# A minibinder for prophage P1 protein 56 of Lactobacillus plantarum

Target sequence: MLLKLNSANEIIEYCEIGTLGEGSIEFLGDLPTDFYDTFLPKKYLLQDESVIANSSYTAPTNDLPTLPPTAEQQALTAMAQQAAEHQQHISSLEKALTALAQGGKN

Starting binder: GPPPYYEAEGNPIEDDGNALVVVPEPTSRDSVRLFLADAKTGERVRQLANITFDDDDDDPAAPVRTRRLTLDYGGRSYPVIVRRYQ

Modelled complex:
């Protein structure tokens, strides 16, 4: 797997297979059991070839904001936008299938 | 403000007669987890990466931020473009 670190050896990105571009390093050691499920940038450090929890880590206070307390119009608008976003995800999957049916990279 | 929206684009990844696609899941305002999912069903089969849209860029307010990855799978390289819309 590849890791990208900042100047404090905090892990800001990982990639299991492939490249993260300039400044990435290869890591072959063991990971914490919950690493993949709980990873956030800076939550872990690379220290002495080991991935460890960052004791200085502060979780972002506003990771994924919830909808504001509702007027019903705001809730309906958010639901419509969510449906449109799901349709975009479905279209991306269908595009991938079409490219496979063409039998090649492009 | 509204949550960030992420999109991943790339050619399907070949897996033993199946096609896999990269699917994003937001983890924070500036980071996204990537999965491989079955192209037919959308079922997530494995976690792949977590990347950031860090601000090496002078324009943190840009409505679209872009990262490019190369994934190595089954002896092939797959370029993937990941976009954050805000």
């Amino acid at each position: 797997m590849l890791l990208k670190l900042n100047s404090a050896n905090e892990i800001i990105e990982y990639c299991e297979i492939g490249t993260l571009g300039e400044g990435s390093i290869e890591f072959l050691g063991d990971l914490p059991t919950d690493f993949y499920d709980t990873f956030l940038p800076k939550k872990y450090l690379l220290q002495d070839e080991s991935v460890i929890a960052n004791s200085s880590y502060t979780a972002p206070t506003n990771d994924l904001p919830t909808l504001p307390p509702t007027a019903e119009q705001q809730a309906l608008t958010a639901m419509a936008q969510q449906a449109a976003e799901h349709q975009q995800h479905i279209s991306s999957l269908e595009k991938a299938l079409t490219a496979l049916a063409q039998g090649g990279k492009n | 403000g509204p949550p960030p929206y992420y999109e991943a684009e790339g050619n399907p990844i070949e897996d033993d007669g199946n096609a896999l696609v990269v699917v994003p899941e937001p983890t924070s305002r500036d980071s996204v987890r990537l999965f491989l999912a079955d192209a037919k069903t959308g079922e997530r089969v494995r976690q792949l990466a977590n990347i950031t849209f860090d601000d090496d860029d002078d324009d943190p307010a840009a409505p679209v931020r872009t990262r490019r990855l190369t994934l190595d799978y089954g002896g092939r390289s797959y370029p993937v473009i990941v976009r954050r819309y805000q």

Nothing here is measured in a laboratory: every structure and outcome is a computer prediction.

## The strand pairing along target E13 to E16

Variant 1 makes the binder swaps N11P/A19L/T52A. Of the old residues, only T52 makes steady contact, hydrogen bonding to target E13 and packing against target E13 and P41. The prediction reads as probably no real difference in affinity, so the starting design remains the incumbent. A52 keeps just the backbone bond in a shifted pose, suggesting that the threonine hydroxyl is dispensable.

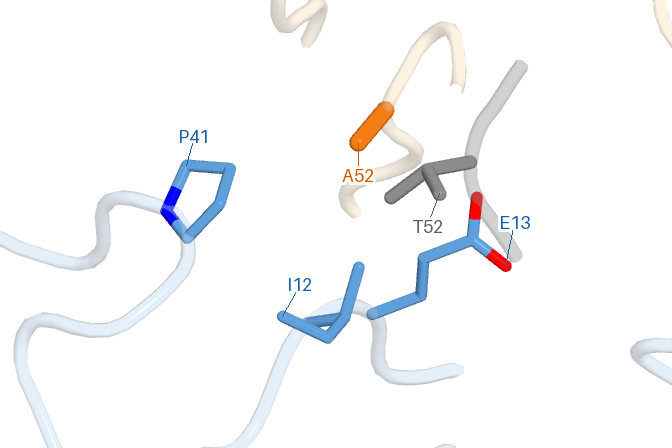
T52A near target I12, E13 and P41, with the old side chain gray, the new one orange and target residues blue. Here and below, any dashes link polar atoms that lie close in one sampled model; the discussion ignores those that don't recur across predictions.

Variant 2 is S28K/Q47R/L69T/Y73R. Q47 hydrogen bonds to target Y14 and D37, Y73 rests on target I17, and L69 grazes target T19. The variant shows far poorer predicted binding and is dropped. It cannot be placed reliably on the target, so no contacts reveal which swap is responsible.

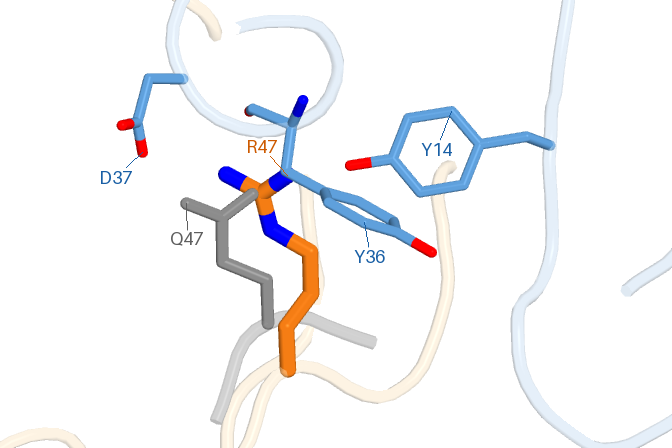
Q47R, laid onto the earlier pose, near target Y14, Y36 and D37.

Variant 3 is Y6I/S31M/N50T/L71S. N50 pairs its backbone with target Y14 and lies against target Y14 and F39, while S31 meets target P41. At a glance, the set seems to hurt predicted binding badly. No dependable pose emerges. Crowding at 31 or 50 is possible, as is a fold weakened by losing L71.

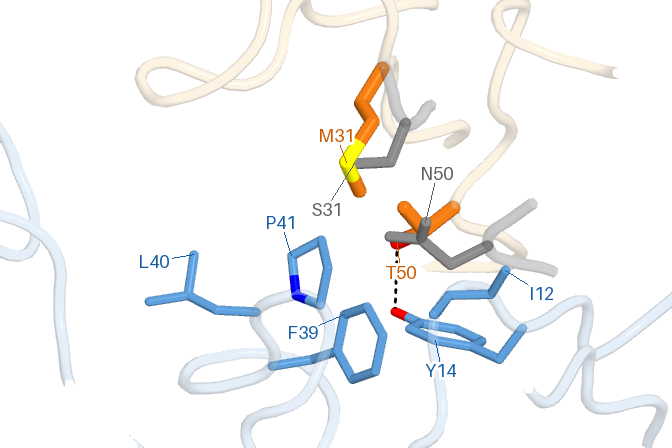
N50T and S31M near target I12, Y14 and F39 to P41.

Variant 4 is P24I/T52A/L69M. P24 has no steady partner, T52 contacts target E13 and P41, and L69 brushes target T19. The computed verdict is a probable gain in affinity, making this the incumbent. The pose shifts: the I24 backbone bonds to target Q74, and binder P3, P4 and Y6 gather on target P65. This broader footprint may explain the gain, though no swap is isolated.

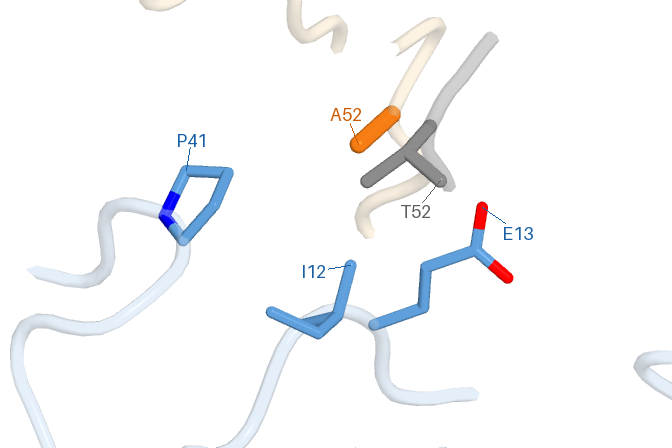
T52A near target I12, E13 and P41, with the old binder laid onto the new pose.

## The aromatic patch at target Y14, Y36 and F39

Variant 5 is I24A/R29S/A49G/N50F. I24 bonds to target Q74, R29 forms a salt bridge with target D63, A49 sits on target C15, and N50 on target Y14 and F39. The variant shows much poorer modelled binding. F50 additionally reaches target L40 and P41, but the salt bridge and the packing on target C15 and P65 fade. The bulky ring may gain its contacts by displacing the binder.

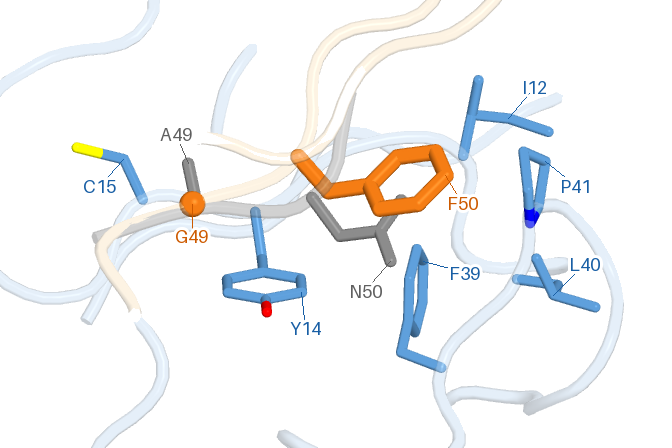
N50F and A49G near target Y14, C15 and F39 to P41.

Variant 6 is V22I/R33E/A39V/A49E. R33 bonds to the backbone of target Y36 and D37, A39 touches target M79, and A49 target C15. These swaps seem to hurt predicted binding severely, leaving no trustworthy pose. Glutamate cannot donate arginine's hydrogen bonds, and burying a charge at 49 is plausibly costly.

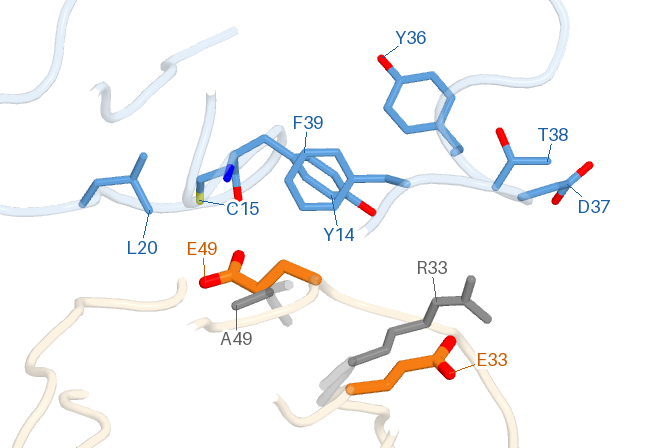
R33E and A49E near target C15, Y36 and D37.

Variant 7 is S28T/Q47R/L48I/N50S. S28 skims target L40, Q47 leans on target Y36, and L48 and N50 pair with the backbone of target E16 and Y14. The prediction points to a gain in affinity, and this becomes the incumbent. R47 lies across target Y14 and Y36 and forms a salt bridge with target E16, T28 meets target L40 and P60, and the pairing survives. Arginine's flat cationic group suits aromatic rings and may contribute, although it did not rescue variant 2.

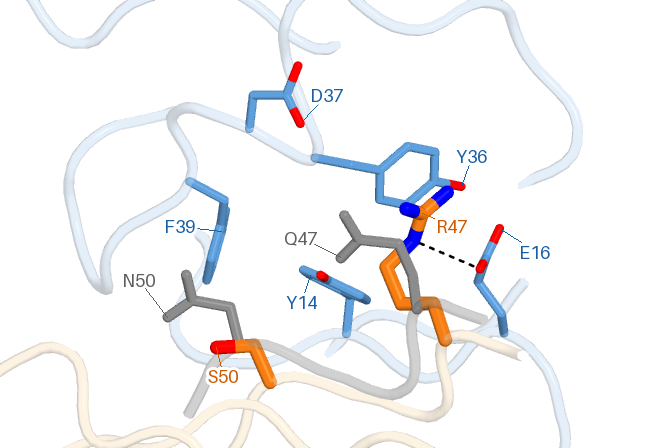
N50S and Q47R near target Y14, E16, Y36 and F39.

## The target's 60s loop, the following helix and the central strand

Variant 8 is P3L/A8N/R29H/I51Y. P3 and R29 lightly touch target L64, and I51 rests against target E13. The variant shows far poorer predicted binding. L3 and H29 settle on target L64, while Y51 meets target L20 and binder R67 loses its bond to that residue's backbone. Tyrosine may be too large beside the paired strands.

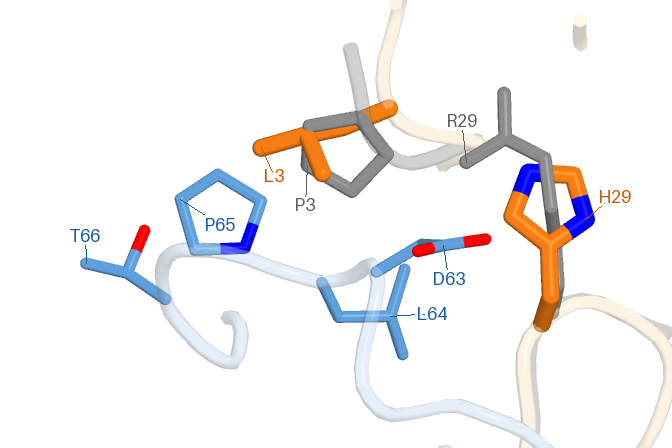
R29H and P3L near target D63 to T66.

Variant 9 is P3L/V23Y/I24S/R44M. V23 contacts target Q74 and P3 grazes target L64, while I24 and R44 lack steady partners. The set seems neutral for predicted binding and is not kept. Y23 adds target T70 and A71, and L3 reaches target P65, but binder R33 loses its bond to target D37. These changes may offset one another.

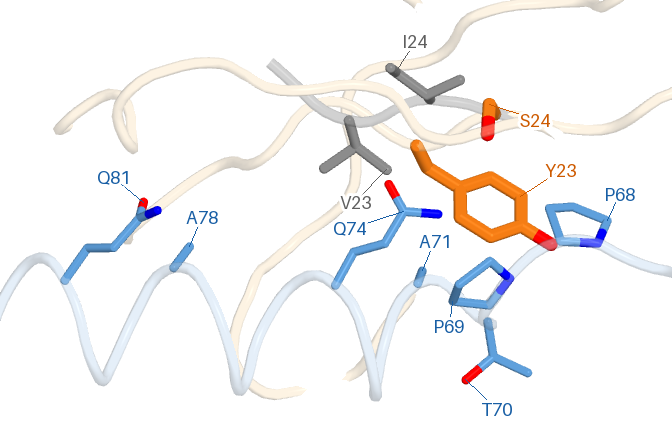
V23Y and I24S near target P68 to A71 and Q74.

Variant 10 is A39N/R47N/S50K. A39 brushes target A75 and M79, R47 engages target Y14, E16 and Y36, and S50 target Y14 and F39. The computed result is probably a large loss in affinity. N39 and K50 gain hydrogen bonds to target Q81 and F39, but N47 gives up the aromatic packing and salt bridge, which may matter more.

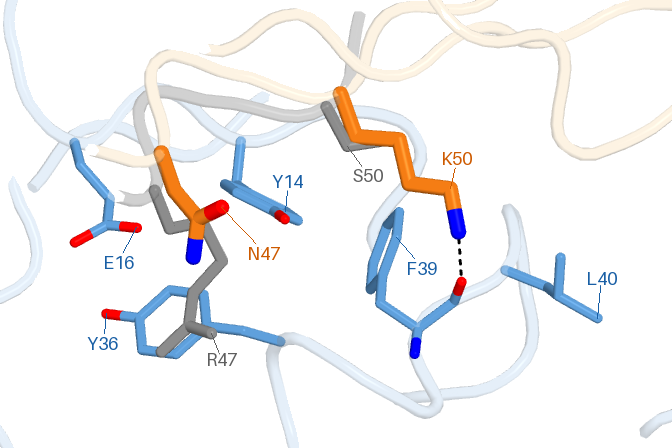
S50K and R47N near target Y14, E16, Y36 and F39.

Variant 11 is P4V/A19L/R46K/I51L. P4 skims target L64, A19 has no steady contact, R46 lies on target I17, and I51 on target E13. The variant shows better predicted binding and becomes the incumbent. In the shifted pose, L19 meets target A80, T27 meets target L40, and K46 stays on target I17, although R47 loses its salt bridge. The added nonpolar packing may help, but it appears to depend on context, since L19 found no partner in variant 1.

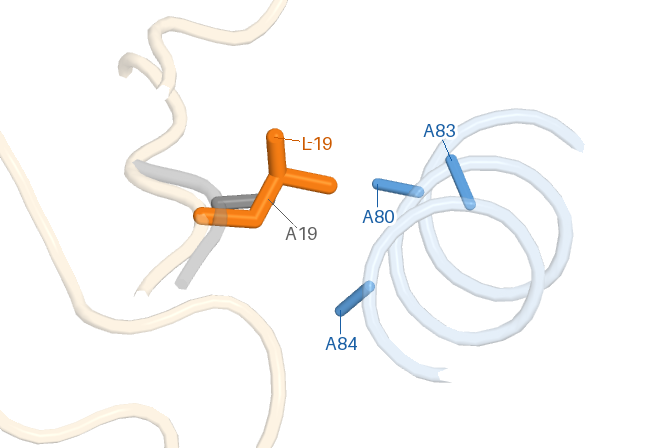
A19L near target A80, A83 and A84, with the old binder laid onto the new pose.

## Binder position 47 and its neighbors

Variant 12 is T28S/R47Q/R68E. T28 contacts target L40, R47 covers target Y14 and Y36, and R68 grazes target L20. The swaps seem to hurt modelled binding. Q47 trades packing on target Y14 for a hydrogen bond, and packing on target L40 and A80 falls away. One polar bond probably does not repay the lost surface.

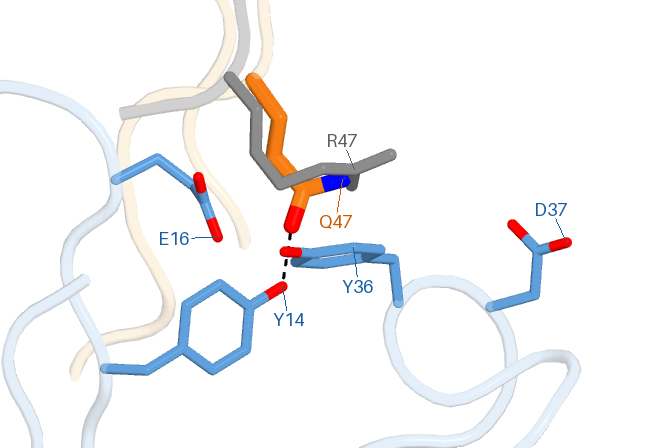
R47Q near target Y14, E16, Y36 and D37.

Variant 13 is R47Q/I48L/S50H/L51I, all in the strand running along target E13 to I17. The prediction reads as a probable loss in affinity. Backbone pairing persists, but Q47 again hydrogen bonds to target Y14 instead of covering it, and L19 slides from target A80 to M79. Losing arginine or enlarging residue 50 could be responsible.

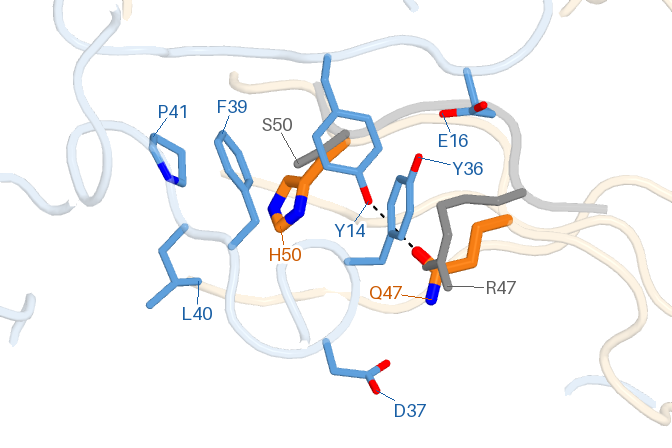
S50H and R47Q near target Y14, Y36 and F39.

Variant 14 is T27M/R47S/L51Y/L71Y. T27 touches target L40, R47 target Y14 and Y36, and L71 target I17, while L51 brushes target E13 and L20. The variant shows much poorer computed binding. M27 and Y71 keep the same partners, but S47 loses target Y14 and Y51 presses on target L20. The likely causes echo variants 8 and 10: bulk at 51 and too little reach at 47.

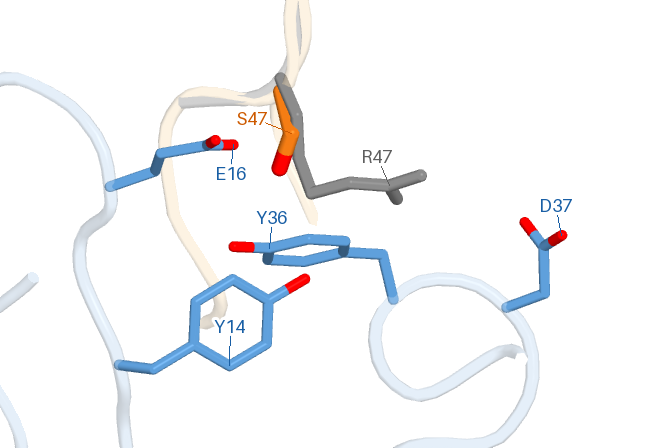
R47S near target Y14, E16, Y36 and D37.

## The flanks at target I17, P41 and Q88

Variant 15 is Y5S/T27W/R33K/L71E. Y5, T27 and L71 rest on target L67, L40 and I17 respectively, and R33 bonds to the backbone of target D37 and F39. The set seems to hurt predicted binding. S5 loses contact, W27 moves to target P68 and P69, and K33 still finds the target backbone. Neither E71 nor I48 packs against target I17, suggesting that a carboxylate suits this nonpolar spot poorly.

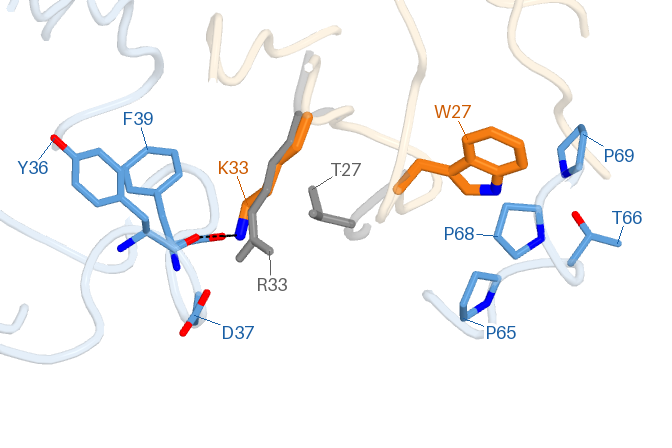
R33K and T27W near target Y36, F39, P68 and P69.

Variant 16 is R29T/K40A/S50I/A52V. R29 skims target N62 and L64, K40 bonds to target Q88, S50 faces target Y14 and F39, and A52 target E13 and P41. The modelled outcome is probably a large loss in affinity. I50 and V52 keep their partners, and V52 adds target I12, but A40 loses target Q88 and T27 leaves target L40. Branched side chains may crowd the strand, though the contacts hardly explain so large a drop.

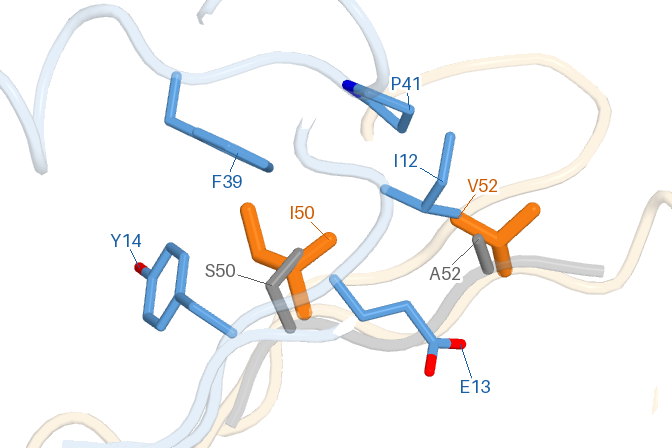
A52V and S50I near target I12 to Y14, F39 and P41.

Variant 17 is K40R/T70F/D72G. K40 bonds to target Q88, while T70 and D72 pair with the backbone of target T19 and I17. The variant shows essentially unchanged predicted binding, and the incumbent stays. R40 only grazes target Q88, suggesting that this bond matters little. F70 and G72 retain the pairing, presumably because it uses main-chain atoms.

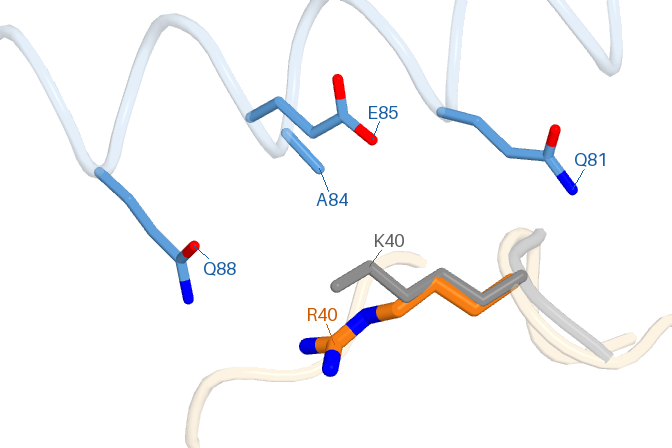
K40R near target Q81, A84, E85 and Q88.

## The whole interface

The best design is variant 11, which also carries the swaps of variants 4 and 7. It is predicted to bind far better than the start.

Final binder: GPPVYYEAEGNPIEDDGNLLVVVIEPTTRDSVRLFLADAKTGERVKRIASLAFDDDDDDPAAPVRTRRMTLDYGGRSYPVIVRRYQ

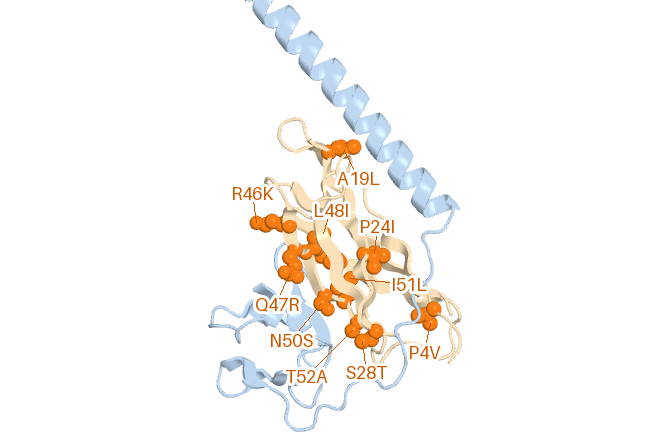
The final complex, with the target pale blue, the binder pale orange and side chains that differ from the start as orange spheres.

The predictions favor a binder anchored by backbone hydrogen bonds, from positions 48, 50 and 52 to target E16, Y14 and E13, and from 70 and 72 to target T19 and I17. They favor small side chains at A49, S50 and A52, arginine at 47 over target Y14 and Y36, and arginine at 33 to reach the backbone around target D37. Aliphatic residues at 48 and 71 cover target I17, threonines at 27 and 28 meet target L40, and L19 extends the interface to target A80.

The predictions argue against bulky residues at 50, tyrosine at 51, shorter replacements for R47, and glutamate at 33, 49 or 71. Each of these comes with other swaps, so the preferences are inferences. Extra contacts at the edges appear useful only while the central strand keeps its fit.